Client: The site on my target, a Rieske domain-containing protein from Actinomycetes, features a tryptophan in a loop, with several glutamates nearby. I have a 72-residue minibinder for it.

Target: MSTPGSTDGWVRVCRLVALGEDEPVHVDIGQCPVCLVRAGGALYALRDECTHQAVPLSEGEVAGGAIECWLHGSRFDLVTGRVLSPPATRPVTVYGVRTCGEDVFVHLGKGERDSVPG

Starting binder: GLAKARNVYKAVKELAREAGRPVRLSIDVEEYYYGVYIINERTGEIRYLEFLKAQLARMTPAEIRELVKRRQ

How do they fit together?

Consultant: Every structure here is computed, and each change in binding is a model's judgment of the interface, not a measurement. The binder's Leu2, Ala5, Arg6, Tyr9 and Ile27 gather around that tryptophan, the target's Trp70. Its first helix offers Lys13 and Arg17 to the target's glutamates, while its first strand makes backbone hydrogen bonds with the target's Leu71 and Gly73. Each variant is built on and compared with the incumbent, the best design so far.

Client: What do R6N and S26Q do?

Consultant: Predicted affinity is essentially unchanged, so the starting design remains the incumbent. Like the arginine, Asn6 touches the target's Trp70 and hydrogen-bonds to its Glu59 backbone, though it no longer packs against Glu59. Gln26 rests on the target's His72, as serine did. A positive charge at position 6 appears dispensable.

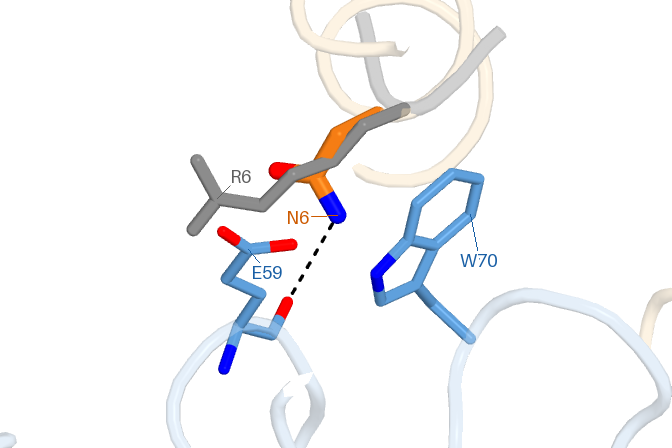
R6N beside the target's Glu59 and Trp70, with the old side chain gray, the new one orange and target residues blue. These views use one predicted model apiece and draw its polar contacts as dashes; a bond that most other predictions lack is treated as absent in the text.

Client: And L2F with S26Q?

Consultant: Predicted affinity falls sharply, and the binder cannot be placed reliably. Since Gln26 was tolerated alongside Asn6, suspicion rests on Phe2. A rigid ring may not fit where leucine lay against the target's Trp70.

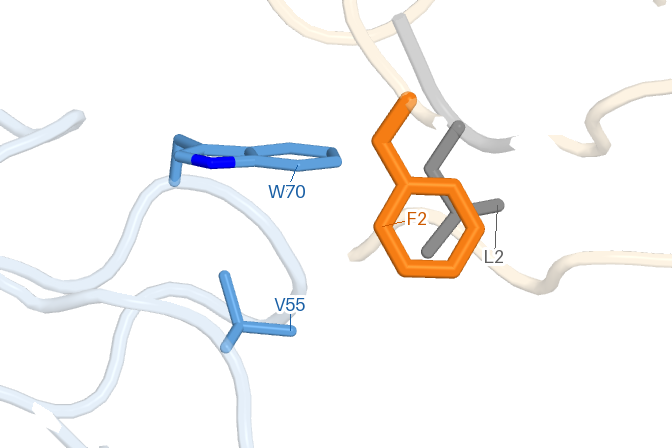
L2F with the target's Val55 and Trp70.

Client: What about L2I, V23I and D28Y?

Consultant: These are predicted to weaken binding greatly, leaving no trustworthy arrangement to inspect. The binder's Val23 and Asp28 only grazed the target, whereas Leu2 lay on Trp70. Isoleucine branches closer to the backbone and might pack differently, but any of these mutations could be responsible.

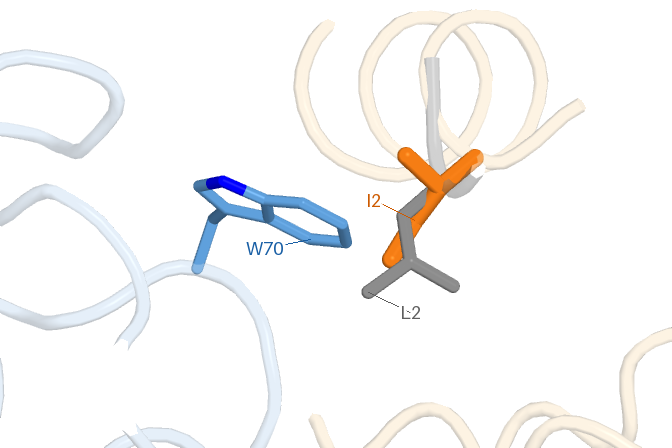
L2I next to the target's Trp70.

Client: Suppose we combine L2Y and R24D.

Consultant: Predicted affinity is far lower, and the binder's position is uncertain. Arg24 sat against the target's Gly73 and Arg75, so aspartate would remove a repulsion between like charges. Any such benefit may be outweighed by lost packing, or by another aromatic ring replacing the binder's Leu2.

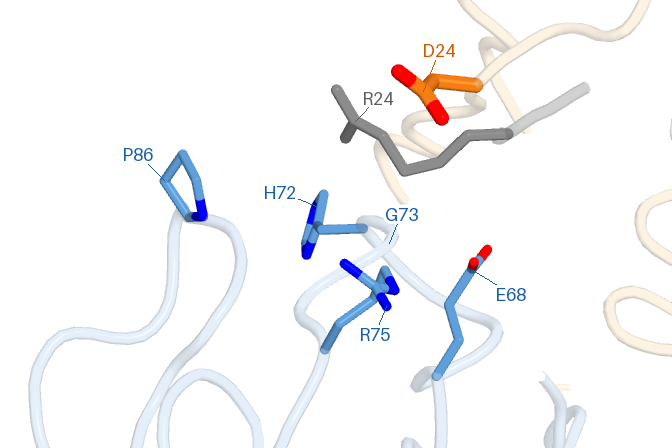
R24D among the target's Glu68, His72, Gly73, Arg75 and Pro86.

Client: How do R6P and L25H fare?

Consultant: Predicted affinity rises, and this variant becomes the incumbent. Pro6 gives up the hydrogen bond to the target's Glu59 but still packs against it and Trp70. Leu25 made a backbone hydrogen bond with the target's Gly73; His25 instead touches Trp70 and hydrogen-bonds to its backbone. The binder's Tyr9 also gains packing on the target's Gly60 and Glu68, and its Lys13 and Arg24 no longer crowd the target's Arg75. Proline may stiffen the binder's loop while histidine adds a polar anchor, but their contributions cannot be separated.

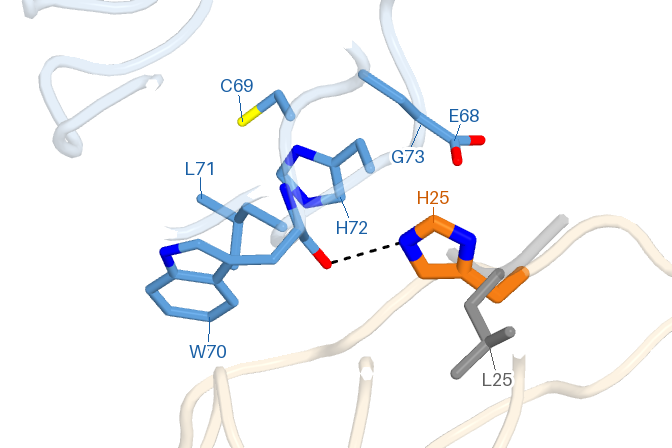
L25H alongside the target's Glu68, Cys69, Trp70, Leu71, His72 and Gly73.

Client: What happens with H25V, S26Q and K69R?

Consultant: They are predicted to destabilize the complex severely. The binder's Val25 merely brushes the target, losing histidine's hydrogen bond and packing at Trp70, and Ile27 loses its hydrogen bond to the target's His72. Gln26 gains contact with His72, while binder position 69 stays clear of the target. Losing the histidine is the likeliest cause.

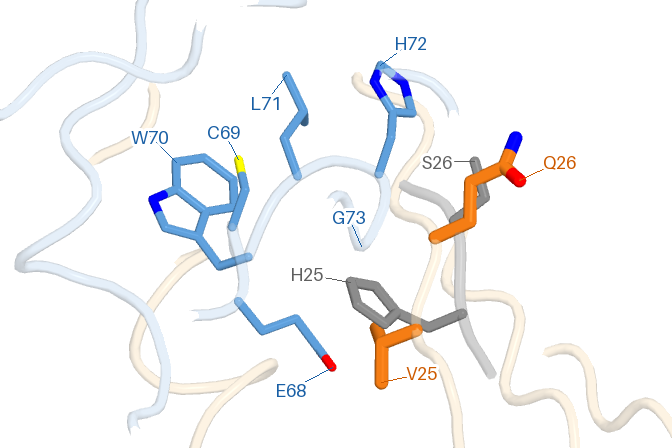
H25V and S26Q facing the target's stretch from Glu68 to Gly73.

Client: How about A5H, K10R and V29K?

Consultant: Predicted affinity drops steeply, with no dependable model of the complex. The binder's Ala5 sat against the target's Trp70, where histidine may be too bulky. Lys10 and Val29 made only glancing contacts, though their replacements could contribute too.

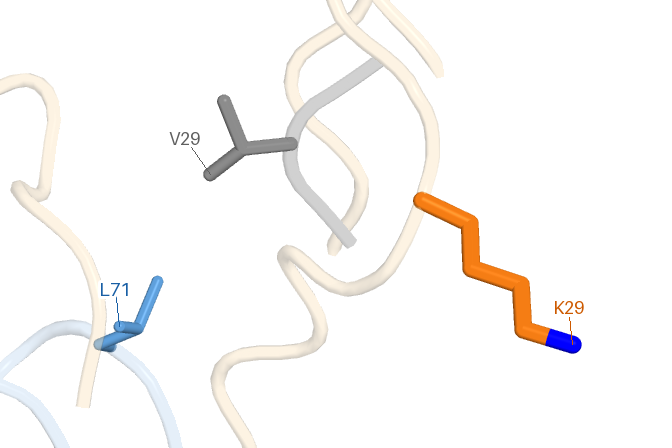
V29K near the target's Leu71, with the variant overlaid on the incumbent's pose.

Client: And P6R, S26Y and I27S together?

Consultant: That set is predicted to diminish binding drastically, and no convincing placement emerges. The binder's Ile27 covered the target's Trp70 and Leu71, which small, polar serine would do poorly. That is a plausible cause, although Pro6 is also lost and a large ring replaces the lightly engaged Ser26.

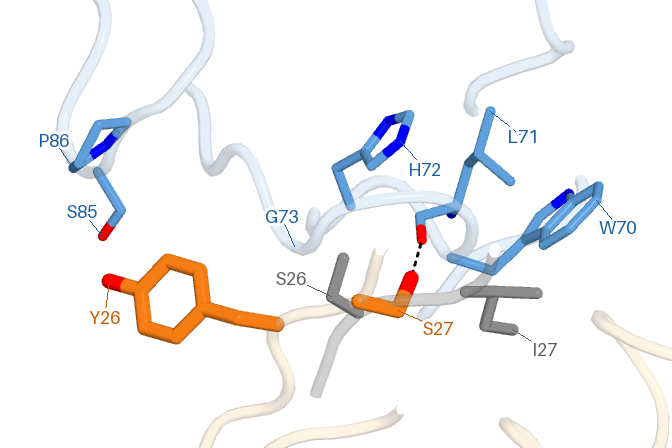
I27S and S26Y with the target's Trp70, Leu71, His72, Gly73, Ser85 and Pro86.

Client: What comes of E14A, E30K and N40D?

Consultant: They are predicted to strengthen binding, giving a new incumbent. None of these positions steadily touches the target before or after, so contacts don't explain the gain. A less negative binder might suit this acidic site, and alanine favors helices, but both ideas are conjecture.

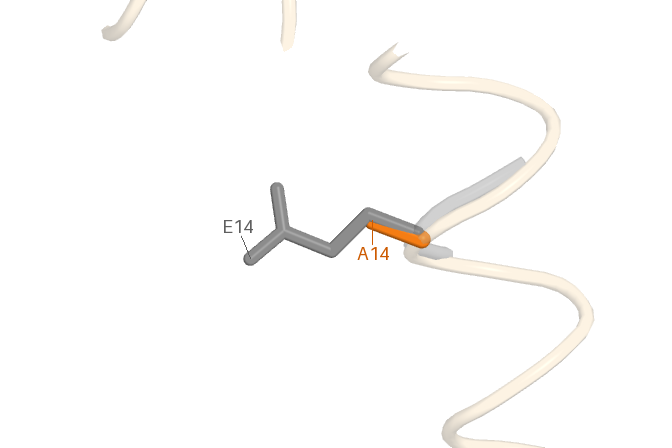
E14A, with no target residue close enough to draw.

Client: What is the effect of I27A and V29N?

Consultant: Predicted affinity is much lower. Ala27 keeps its packing and backbone hydrogen bond with the target's Leu71, but loses contact with Trp70 and the hydrogen bond to His72. The binder's His25 also stops packing on Trp70, and Asn29 loses valine's faint touch on Leu71. Backbone pairing apparently needs support from a sizeable hydrophobic side chain, though Asn29 may share the blame.

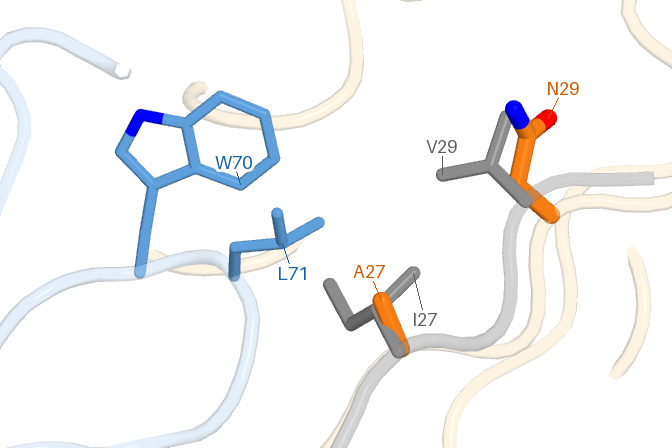
I27A and V29N beside the target's Trp70 and Leu71.

Client: Do Y32H and Q55E change anything?

Consultant: Predicted affinity holds about level, and the incumbent stays. Neither binder position makes lasting contact with the target, with the old side chains or the new.

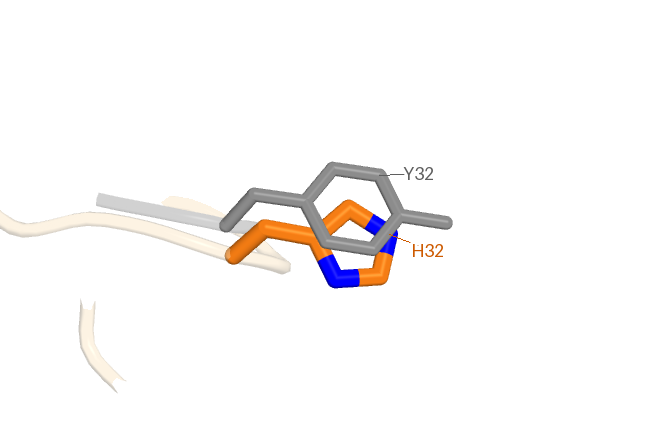
Y32H, with no target residue near enough to show.

Client: How does a variant with K10A, R24Y and V29A do?

Consultant: It is predicted to weaken binding greatly, and its docking is unreliable. The binder's Lys10 only skimmed the target's Glu59 to Glu61, Arg24 its Pro86, and Val29 its Leu71. Such light contacts explain little, but removing positive charges near an acidic site could matter.

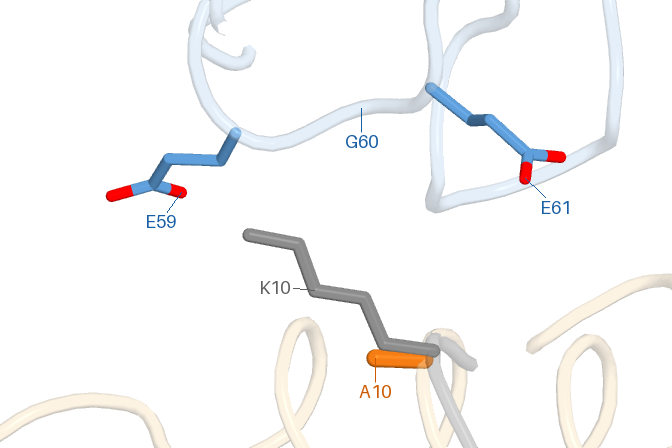
K10A near the target's Glu59, Gly60 and Glu61.

Client: What about Y9H, K10E and K13M?

Consultant: Predicted affinity plunges, and the model cannot settle on a complex. The binder's Tyr9 lay across the target's Gly60, Glu61, Glu68 and Trp70 and hydrogen-bonded to Glu68, which also formed a salt bridge with Lys13. Histidine has less reach, methionine cannot form that bridge, and Glu10 brings negative charge toward glutamates. Each could hurt.

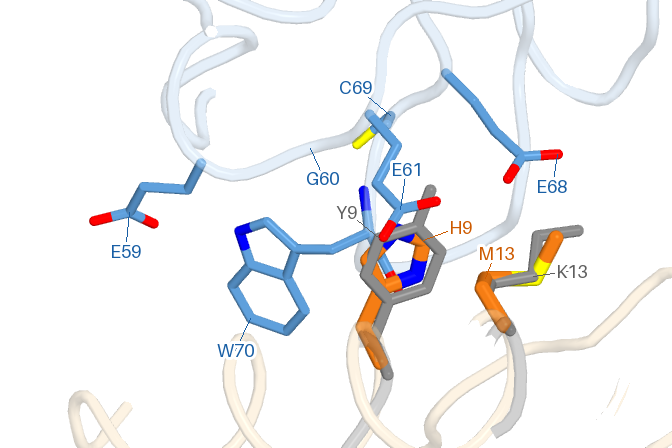
Y9H and K13M with the target's Glu59 to Glu61 and Glu68 to Trp70, the variant overlaid on the incumbent's pose.

Client: And Y9F, K10N and K13R?

Consultant: Predicted affinity is again far lower, without a credible binding geometry. Phenylalanine keeps the ring but lacks the hydroxyl that Tyr9 offered the target's Glu68. Arg13 keeps the charge in a different shape, and Asn10 removes one. Precise polar contacts seem important here, though no single mutation is isolated.

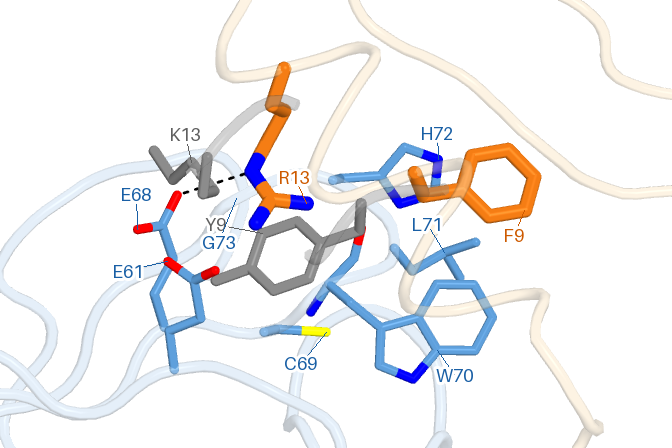
Y9F and K13R with the target's Glu61 and Glu68 to Gly73.

Client: What do L2A, Y9P and R17A do?

Consultant: They are predicted to destabilize the complex badly. Pro9 retains only the contact with the target's Trp70 and may distort the binder's helix. Ala2 and the unchanged His25 both lose their packing on Trp70, and Ala17 cannot keep arginine's salt bridge to the target's Glu61. I suspect the missing tyrosine most, given how much it covered.

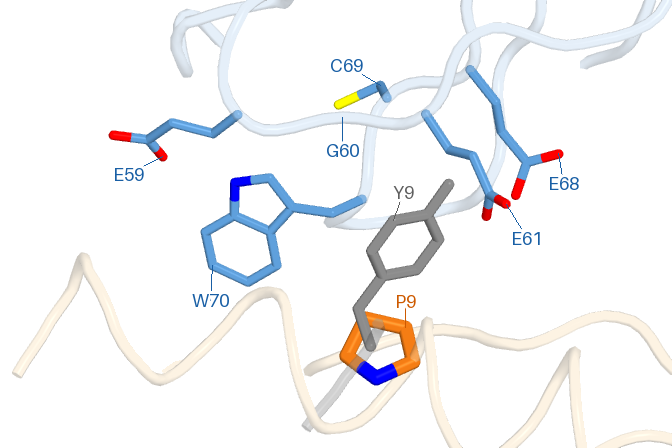
Y9P facing the target's Glu59, Gly60, Glu61, Glu68, Cys69 and Trp70.

Client: How do R17H, Y32H and R71K turn out?

Consultant: This combination is predicted to boost binding and becomes the incumbent. His17 loses the salt bridge to the target's Glu61, so that bridge is evidently optional, and binder positions 32 and 71 remain out of contact. The binder's N-terminus rearranges: Gly1 makes a backbone hydrogen bond with the target's Asp22, and Leu2 moves from Trp70 to Glu61. Val8 now packs on Trp70, while Ala5 and His25 no longer do. This new fit may explain the gain, but which mutation causes it is unclear.

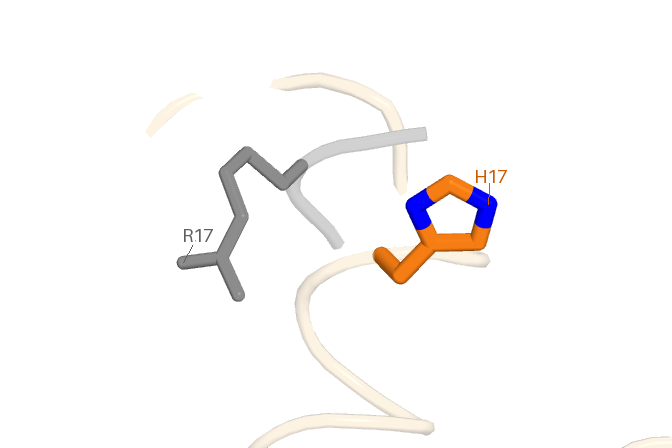
R17H with the old binder overlaid on the new pose and no target residue close enough to draw.

Client: What happens with P6R and H25V?

Consultant: Predicted affinity falls a long way. Arg6 gains a salt bridge and a hydrogen bond with the target's Glu59. However, His25 had hydrogen-bonded to the target's Trp70 and Gly73 backbones and packed on His72, whereas Val25 makes only a backbone bond to Gly73. The binder shifts, returning Leu2 and Ala5 to Trp70 and losing the new contacts of Gly1, Leu2 and Val8.

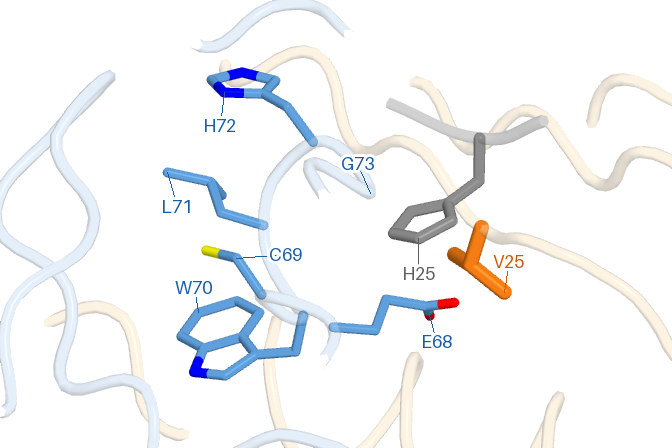
H25V opposite the target's Glu68 to Gly73.

Client: And P6R with H25N?

Consultant: Here too, predicted affinity is much lower. Arg6 forms its salt bridge with the target's Glu59, but Asn25 scarcely reaches the target, and the binder shifts with the same N-terminal losses. Polarity alone seems unable to replace histidine's ring and reach, although the loss of Pro6 may contribute.

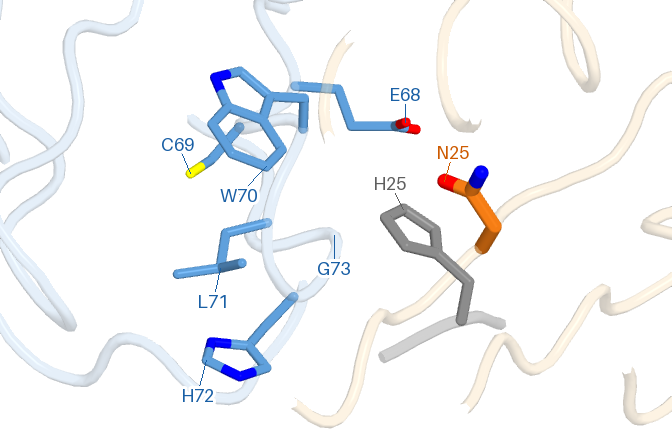
H25N by the target's Glu68, Cys69, Trp70, Leu71, His72 and Gly73.

Client: Which design is best overall?

Consultant: The one carrying R6P, E14A, R17H, L25H, E30K, Y32H, N40D and R71K. Its predicted affinity is far higher than the starting design's, and its interface is modelled with confidence.

Final binder: GLAKAPNVYKAVKALAHEAGRPVRHSIDVKEHYYGVYIIDERTGEIRYLEFLKAQLARMTPAEIRELVKRKQ

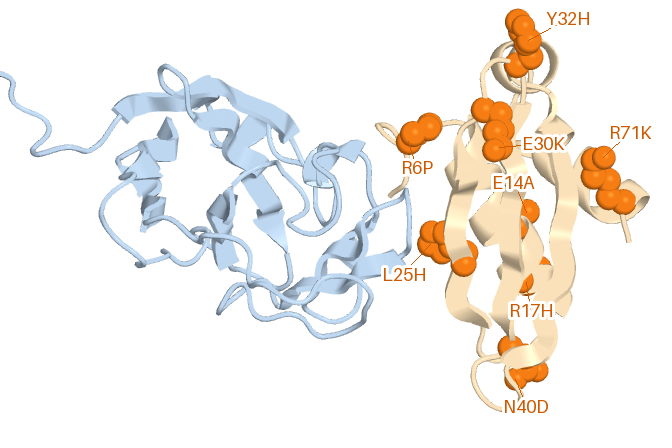
The whole final complex, with the target pale blue, the binder pale orange and side chains that differ from the start as orange spheres.

Client: So what does this target want from a binder?

Consultant: The predictions favor surrounding the target's Trp70 with close-fitting nonpolar surfaces, here the binder's Pro6, Val8, Tyr9 and Ile27. Position 27 suits a sizeable hydrophobic side chain that also covers the target's Leu71 while their backbones pair. Position 25 suits histidine, which hydrogen-bonds to the target's Trp70 and Gly73 backbones and rests on His72. On the acidic side, they favor Tyr9 hydrogen-bonding to the target's Glu68, and Lys13 bridging Glu61 and Glu68. At the binder's N-terminus, Gly1 meets the target's Asp22 and Leu2 lies on Glu61.

They argue against replacing Leu2, especially with an aromatic, changing Tyr9 or Lys13, shrinking Ile27, or trading Pro6 and His25 for a salt bridge to the target's Glu59. Because every variant combines mutations, these preferences for individual positions remain inferences.